The target was a DUF35 domain-containing protein from Bifidobacteriaceae, and the sequence used may represent a single domain of it. The binding site spanned several strands and adjoining loops, with hydrophobic side chains interspersed among polar and charged ones.

Target sequence: MERIDVYRGRPVEDEDGNTVQGPLELWRSFTGLAAPVTVSESPTESSHGVPVGYTVYIRSEEPTGVLDTDVIGLRGLMLPVDGLPAVWENPRGKHIGDVITVRIREG

Starting antibody Fv: VH: EVQLVQSGAEVKKPGASVKVSCKASGYTFTDHQIHWVRQAPGQGLEWIGGINLEEDFVFYRRKFQGRVTMTADTSTSTVYMELSSLRSEDTAVYYCARLLTPDSQIFGYWGQGTLVTVSS VL: DVQVTQSPSSLSASVGDRVTITCRSSQSLSLGLGVNALSWYLHKPGKAPQLLIYEASKRALGVPDRFSGSGSGTDFTLTISSLQPEDFATYYCQQDLAIATTFGQGTKVEIK

Computed backbone of the complex, before any changes:
Amino acid sequence: MERIDVYRGRPVEDEDGNTVQGPLELWRSFTGLAAPVTVSESPTESSHGVPVGYTVYIRSEEPTGVLDTDVIGLRGLMLPVDGLPAVWENPRGKHIGDVITVRIREG
Amino acid sequence: EVQLVQSGAEVKKPGASVKVSCKASGYTFTDHQIHWVRQAPGQGLEWIGGINLEEDFVFYRRKFQGRVTMTADTSTSTVYMELSSLRSEDTAVYYCARLLTPDSQIFGYWGQGTLVTVSS
Amino acid sequence: DVQVTQSPSSLSASVGDRVTITCRSSQSLSLGLGVNALSWYLHKPGKAPQLLIYEASKRALGVPDRFSGSGSGTDFTLTISSLQPEDFATYYCQQDLAIATTFGQGTKVEIK
Repeated sequence: MERIDVYRGRPVEDEDGNTVQGPLELWRSFTGLAAPVTVSESPTESSHGVPVGYTVYIRSEEPTGVLDTDVIGLRGLMLPVDGLPAVWENPRGKHIGDVITVRIREG
Repeated sequence: EVQLVQSGAEVKKPGASVKVSCKASGYTFTDHQIHWVRQAPGQGLEWIGGINLEEDFVFYRRKFQGRVTMTADTSTSTVYMELSSLRSEDTAVYYCARLLTPDSQIFGYWGQGTLVTVSS
Repeated sequence: DVQVTQSPSSLSASVGDRVTITCRSSQSLSLGLGVNALSWYLHKPGKAPQLLIYEASKRALGVPDRFSGSGSGTDFTLTISSLQPEDFATYYCQQDLAIATTFGQGTKVEIK
């Protein structure tokens, strides 16, 4: 289990009157698990892929409220959220939390 | 040869529940996730959720929260999806699918589909 | 959610025609290293969907060479180089960037 920090920018207007996301601030913290997501550059290298992100399993008694515009602070990284969360349960239907994907962006 | 064989068509009334089975063969059952995708008449494909048999948990699209239950019986290599509080908009063909690889939501193998009709 | 939108919604074609279907995503599907989280499926009435292309450009096992995928980021294309009688079907793109995966609305390819 590890700390999962969620950062969010507040909507602000730019000089042209457009609504944009303001500076990121810590919105909420959770505990959870992170599993690496990998891809392979070589057709002959299965299972030796390069980590490109994480599947993040966030524990919460209620839906987390994480948005696909949020940024996850995890393992010293700031990782944008990919899509809205899925609901995470045990096999007996007991709610555990949410599941999201984050990516390590290049450049 | 990977095969997924589903239970037969069901006709249900609004408010009832339906439980669709998906029997897997041709691979090590607990090594791969099984997911469920449906198609309502005249509509596209909609992902419902999946079961991770290796790590023993389920996950699904939020709109189904409180209505969907996914279970497995390893002794028969069968996955079940139960959808409760049925509405007419739940009328659809329900497919089980196995992932192509463990790491990605790519549906490499599909069951034949199960028509669930919800009508008064 | 990550949205994917196909164009056209339907088309009519003859056997032997080259067919092109596009899929546009609401956000980049790039995973880095030239890999994109986009798949294409073929679906015929009364049959299960069939995976054709994954990671934008990789053909699934057993899929004929006439099917090819291209594109990156937000814009993707499925091409059928010479349409065969068995290719009249509905085609779907799918993003698997997010855990809550989504499909395009479909493109129906009909016989002219």

All structures and effects on binding described here were computed, and none was measured. Residues are numbered sequentially along each chain, not by an antibody numbering scheme. Binder residues are marked VH or VL, and each candidate was made from and compared with the running best, initially the starting design.

## Candidate 1: VL 97

Asparagine in place of VL Leu97 was predicted to weaken binding greatly. In CDR-L3, the leucine had rested against target Asp82, whereas the variant could not be placed reliably on the target. Asparagine is similar in size but polar, suggesting that the leucine's hydrocarbon surface mattered even beside a charged residue.

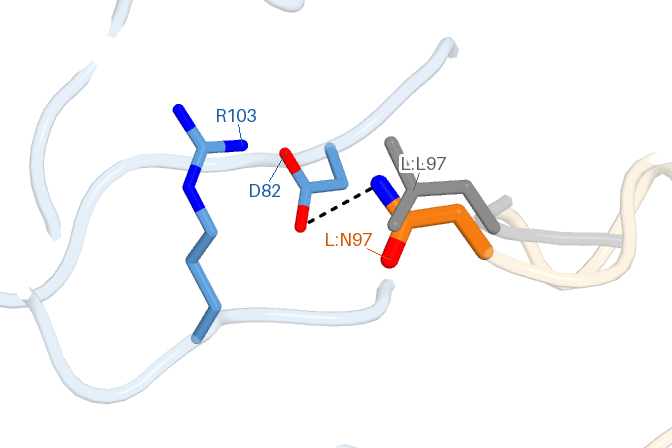
Asparagine (orange) in place of VL Leu97 (gray), with target Asp82 and Arg103 (blue). Here and below, any dashes link polar atoms that lie close in one sampled model; some don't hold up in repeat predictions, and the text doesn't count them.

## Candidate 2: VL 97 and 99

Alanine in place of VL Leu97, with leucine in place of VL Ile99, gave a much poorer predicted binder. The original side chains had contacted target Asp82 and the hydrophobic target pair Ala86 and Val99, respectively. No dependable binding arrangement emerged, so the effects of shortening one side chain and moving the other's branch point could not be separated.

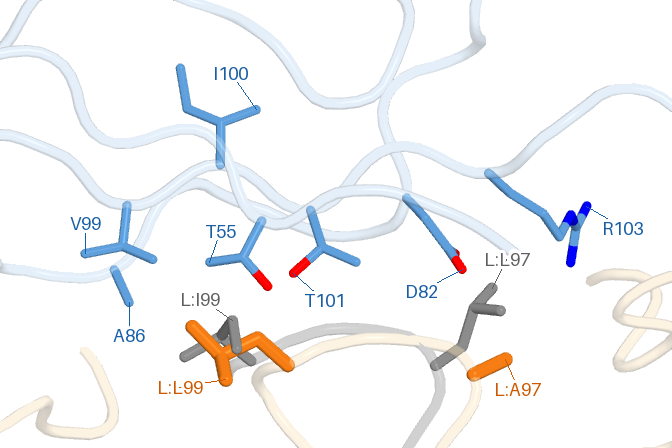
Alanine in place of VL Leu97 and leucine in place of VL Ile99, near target Asp82, Ala86 and Val99.

## Candidate 3: VH 59

Threonine in place of VH Phe59 left predicted affinity essentially unchanged and was not kept. The CDR-H2 phenylalanine had only grazed target Val87, Trp88 and Val99, and threonine still brushed both valines. The aromatic ring apparently contributed little.

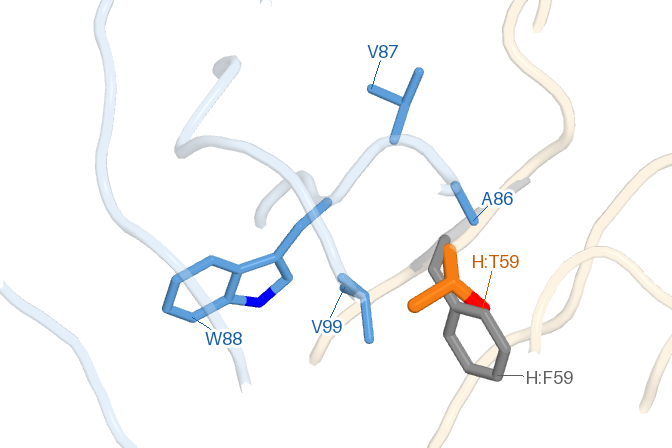
Threonine in place of VH Phe59, beside target Val87, Trp88 and Val99.

## Candidate 4: VH 57 and VL 97

Valine in place of VH Phe57, combined with asparagine in place of VL Leu97, was expected to hurt. The swaps removed a CDR-H2 ring that had lain against target Tyr57 and Trp88, along with the leucine beside target Asp82. The loss was smaller than with the asparagine alone, but the modelled complex was too uncertain to explain why.

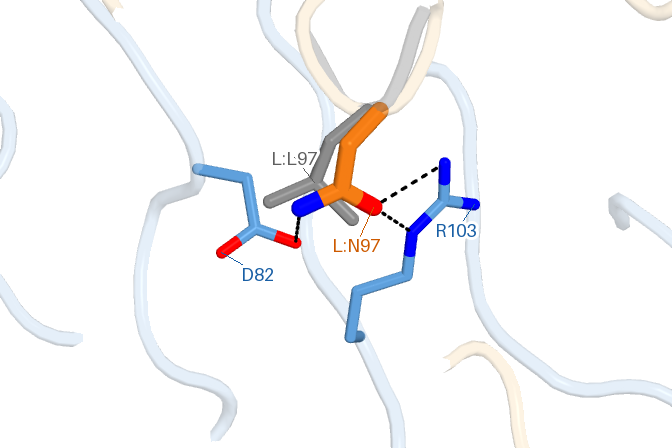
Asparagine in place of VL Leu97, shown with target Asp82 and Arg103.

## Candidate 5: VL 31

With glutamate in place of VL Leu31, predicted affinity decreased sharply. This CDR-L1 leucine had made only light contact with target Val39 and Val52, yet the variant had no well-defined placement. Bringing a carboxylate near two valines may have cost it hydration without supplying a polar partner.

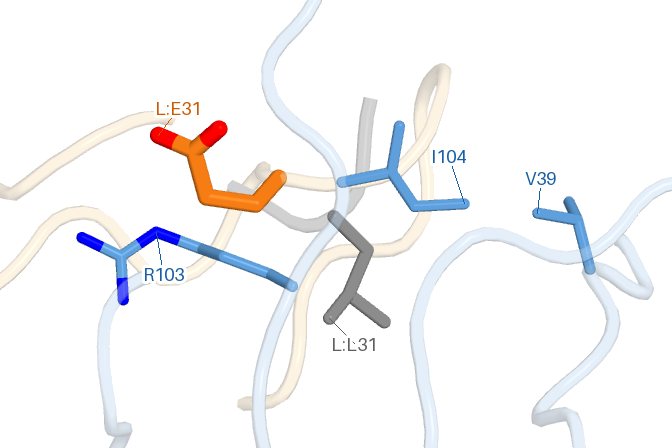
Glutamate in place of VL Leu31, near target Val39, Arg103 and Ile104.

## Candidate 6: VL 33

Tyrosine in place of VL Leu33 was predicted to strengthen binding, and this candidate became the running best. Where the CDR-L1 leucine had met target Val50, the tyrosine lay against target Val39 and Val52. Its broad, flat ring probably covered this valine-rich strand surface more effectively.

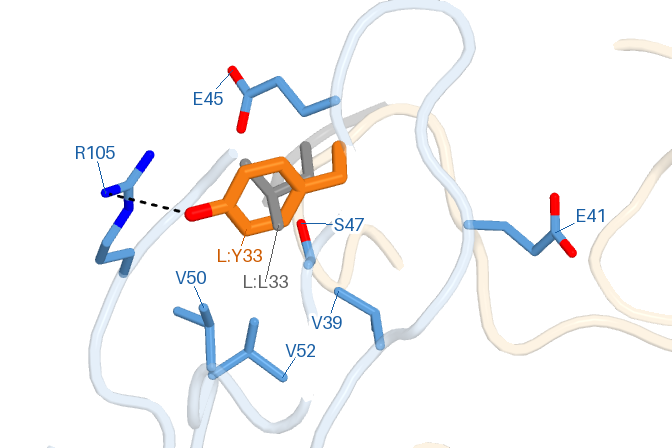
Tyrosine in place of VL Leu33, with target Val39, Val50 and Val52.

## Candidate 7: VL 97

Phenylalanine in place of VL Leu97 was predicted to diminish binding severely. In the running best, the leucine sat against target Asp82 and Arg103, but the phenylalanine's contacts could not be assigned. Taken with the asparagine and alanine variants, this suggested a need for leucine's size and shape as well as its hydrophobicity.

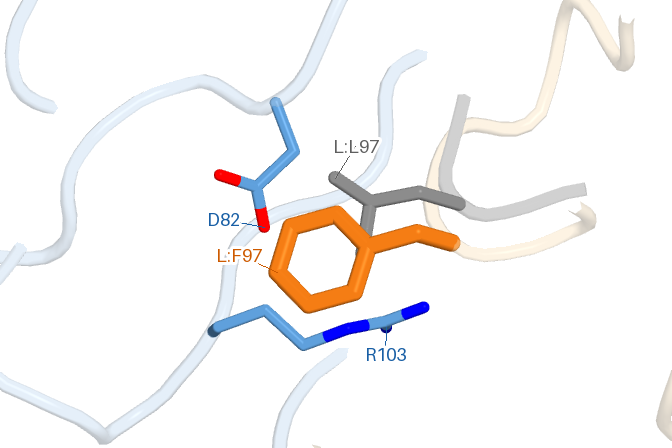
Phenylalanine in place of VL Leu97, beside target Asp82 and Arg103.

## Candidate 8: VL 33

Tryptophan in place of VL Tyr33 made a far poorer predicted binder. The tyrosine's fit against target Val39 and Val52 gave way to an uncertain complex. Since tyrosine had outperformed leucine, the site seemed to suit a single ring, with the fused indole perhaps too bulky.

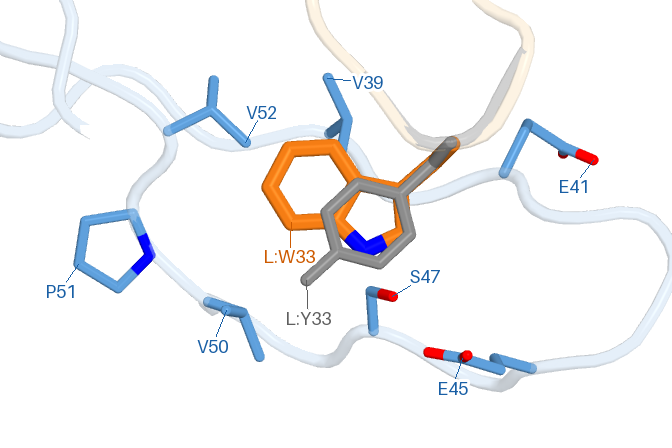
Tryptophan in place of VL Tyr33, overlaid on the earlier design's pose near target Val39, Val50 and Val52.

## Candidate 9: VL 32 and 99

Alanine in place of VL Gly32 and proline in place of VL Ile99 were together expected to hurt considerably. The glycine had no persistent target contact, while the isoleucine had covered target Ala86 and Val99. Both swaps restricted backbone geometry and could have reshaped their loops, but without a trustworthy complex neither could be singled out.

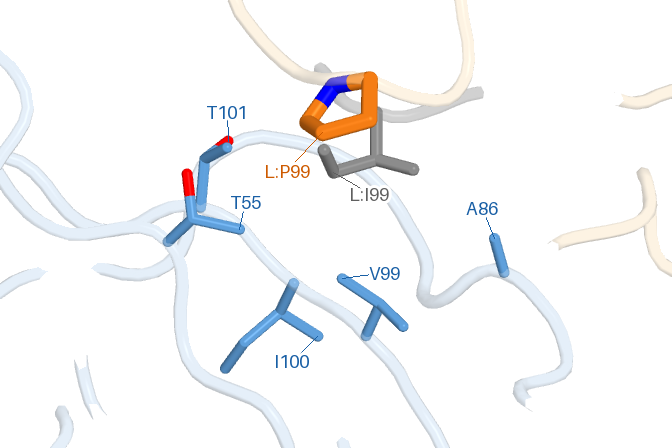
Proline in place of VL Ile99, superimposed on the earlier design's pose with target Ala86, Val99 and Thr101.

## Candidate 10: VL 98

Threonine in place of VL Ala98 was predicted to weaken binding substantially. The CDR-L3 alanine had skimmed target Asp82, Gly83 and Thr101, and the variant's position was unresolved. There may have been too little room for a branched side chain so close to the target loop.

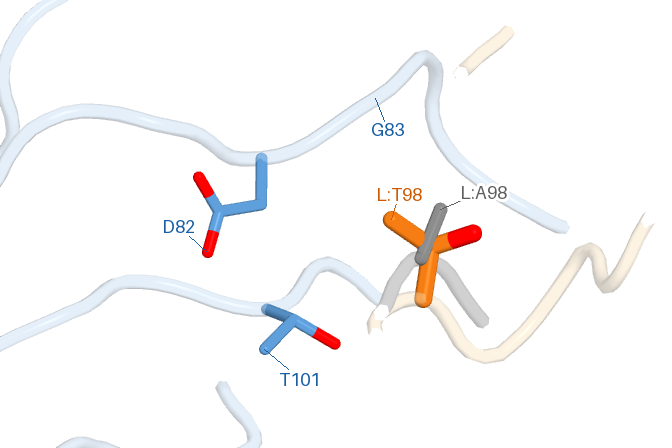
Threonine in place of VL Ala98, next to target Asp82, Gly83 and Thr101.

## Candidate 11: VH 57

With tyrosine in place of VH Phe57, predicted affinity decreased steeply. The phenylalanine had nestled against target Tyr57 and Trp88, and adding just a hydroxyl left no reliable model of the complex. This aromatic patch may have offered the hydroxyl neither space nor a hydrogen-bond partner.

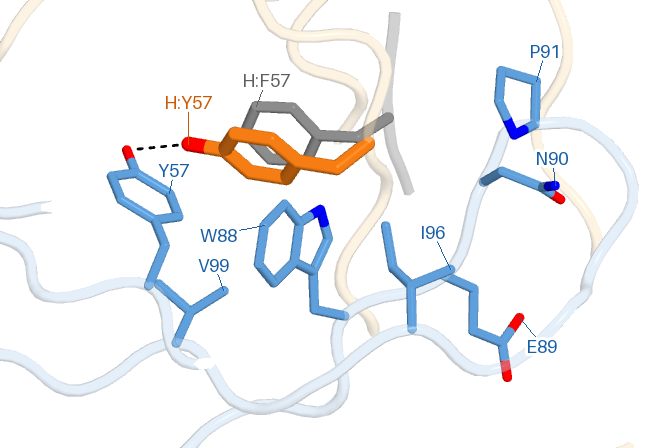
Tyrosine in place of VH Phe57, among target Tyr57, Trp88 and Pro91.

## Candidate 12: VH 57 and VL 32

Aspartate in place of VH Phe57, with glutamine in place of VL Gly32, was predicted to diminish binding greatly. No new contacts could be established with confidence. Losing the ring against target Tyr57 and Trp88 was a plausible cause, consistent with the valine and tyrosine variants. However, the glycine, though not in steady contact, might also have mattered for loop shape.

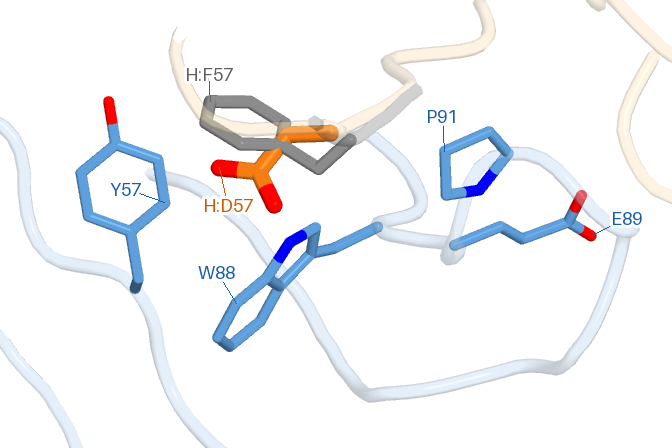
Aspartate in place of VH Phe57, laid over the earlier design's pose beside target Tyr57 and Trp88.

## Candidate 13: VL 100

Asparagine in place of VL Ala100 was predicted to boost binding, and it joined VL Tyr33 in the running best. The CDR-L3 alanine had scarcely reached target Leu84, whereas asparagine hydrogen-bonded to the backbone of target Leu84 and Pro85. Its amide appeared well matched to the loop's available peptide groups.

Elsewhere, VH Asp103 gained a hydrogen bond to target Thr38, VL Asp1 gained one to the backbone of target Leu84, and VL Leu31 settled against target Val52. Part of the benefit may therefore have come from better seating of the whole Fv.

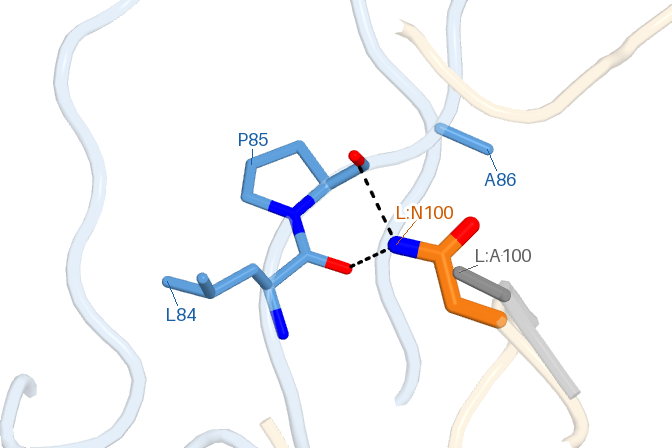
Asparagine in place of VL Ala100, with target Leu84, Pro85 and Ala86.

## Candidate 14: VH 56 and VL 98

Tyrosine in place of both VH Asp56 and VL Ala98 produced a much poorer predicted binder. The aspartate had leaned on target Pro91, and the alanine had lightly touched target Asp82, Gly83 and Thr101. Crowding at VL 98 would fit the threonine result, but the complex was poorly defined and the VH swap was not tested alone.

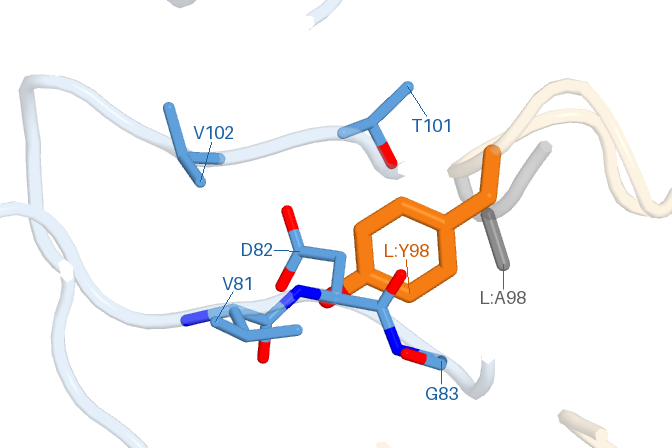
Tyrosine in place of VL Ala98, overlaid on the earlier design's pose near target Asp82, Gly83 and Thr101.

## Candidate 15: VH 104 and VL 96

Glutamine in place of VH Ser104, with leucine in place of VL Asp96, was expected to help, and both swaps were kept. In CDR-H3, the serine had grazed target Thr38, and the longer glutamine extended this light contact to target Val37 and Val39. Neither residue at VL 96 engaged the target consistently.

New packing appeared between VH Phe57 and target Leu33, VH Val58 and target Asn90, and VH Asp103 and target Val37. Meanwhile, VL Asp1 lost a backbone hydrogen bond to target Asp68 and its packing against target Leu84. The gain may have been indirect, and neither swap could be credited alone.

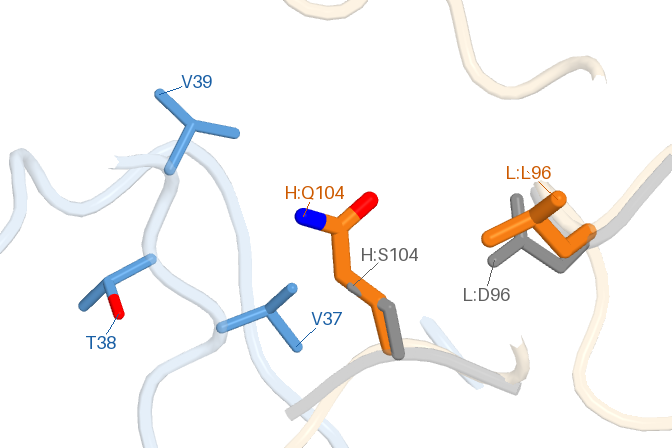
Glutamine in place of VH Ser104 and leucine in place of VL Asp96, with target Val37, Thr38 and Val39.

## Final design and target preferences

Candidate 15 was the best overall and a far better predicted binder than the start. It carried VH Gln104 together with VL Tyr33, Leu96 and Asn100.

Final sequences: VH: EVQLVQSGAEVKKPGASVKVSCKASGYTFTDHQIHWVRQAPGQGLEWIGGINLEEDFVFYRRKFQGRVTMTADTSTSTVYMELSSLRSEDTAVYYCARLLTPDQQIFGYWGQGTLVTVSS VL: DVQVTQSPSSLSASVGDRVTITCRSSQSLSLGYGVNALSWYLHKPGKAPQLLIYEASKRALGVPDRFSGSGSGTDFTLTISSLQPEDFATYYCQQLLAINTTFGQGTKVEIK

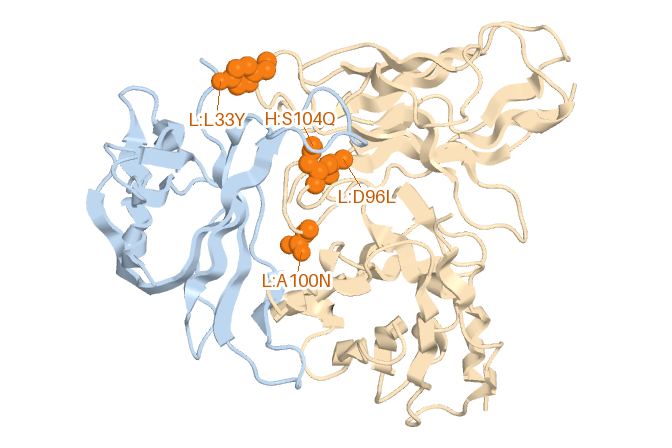
The whole final complex, with the target pale blue, the binder pale orange and side chains differing from the start as orange spheres.

In the final model, VH Val58 and Tyr60 paired backbone to backbone with target Glu89 and Val87, respectively. Salt bridges flanked this pairing, from VH Asp56 to target Arg92 and from VH Arg62 to target Asp98, while VH Asp103 hydrogen-bonded to target Thr38. VL Val35 contacted target Val39, and VL Ile99 covered target Ala86, Val99 and Thr101.

Around these anchors, the predictions favored closely fitted side chains: phenylalanine at VH 57 on the target's aromatic patch, leucine at VL 31 and tyrosine at VL 33 on its valines, and leucine at VL 97 against target Asp82 and Arg103. They also favored a small residue at VL 98, a backbone-binding amide at VL 100, and VH Gln104 with VL Leu96 as a pair. They argued against a hydroxyl on the ring at VH 57, negative charge at VL 31, a polar or aromatic replacement at VL 97, and bulk beyond tyrosine at VL 33 or alanine at VL 98.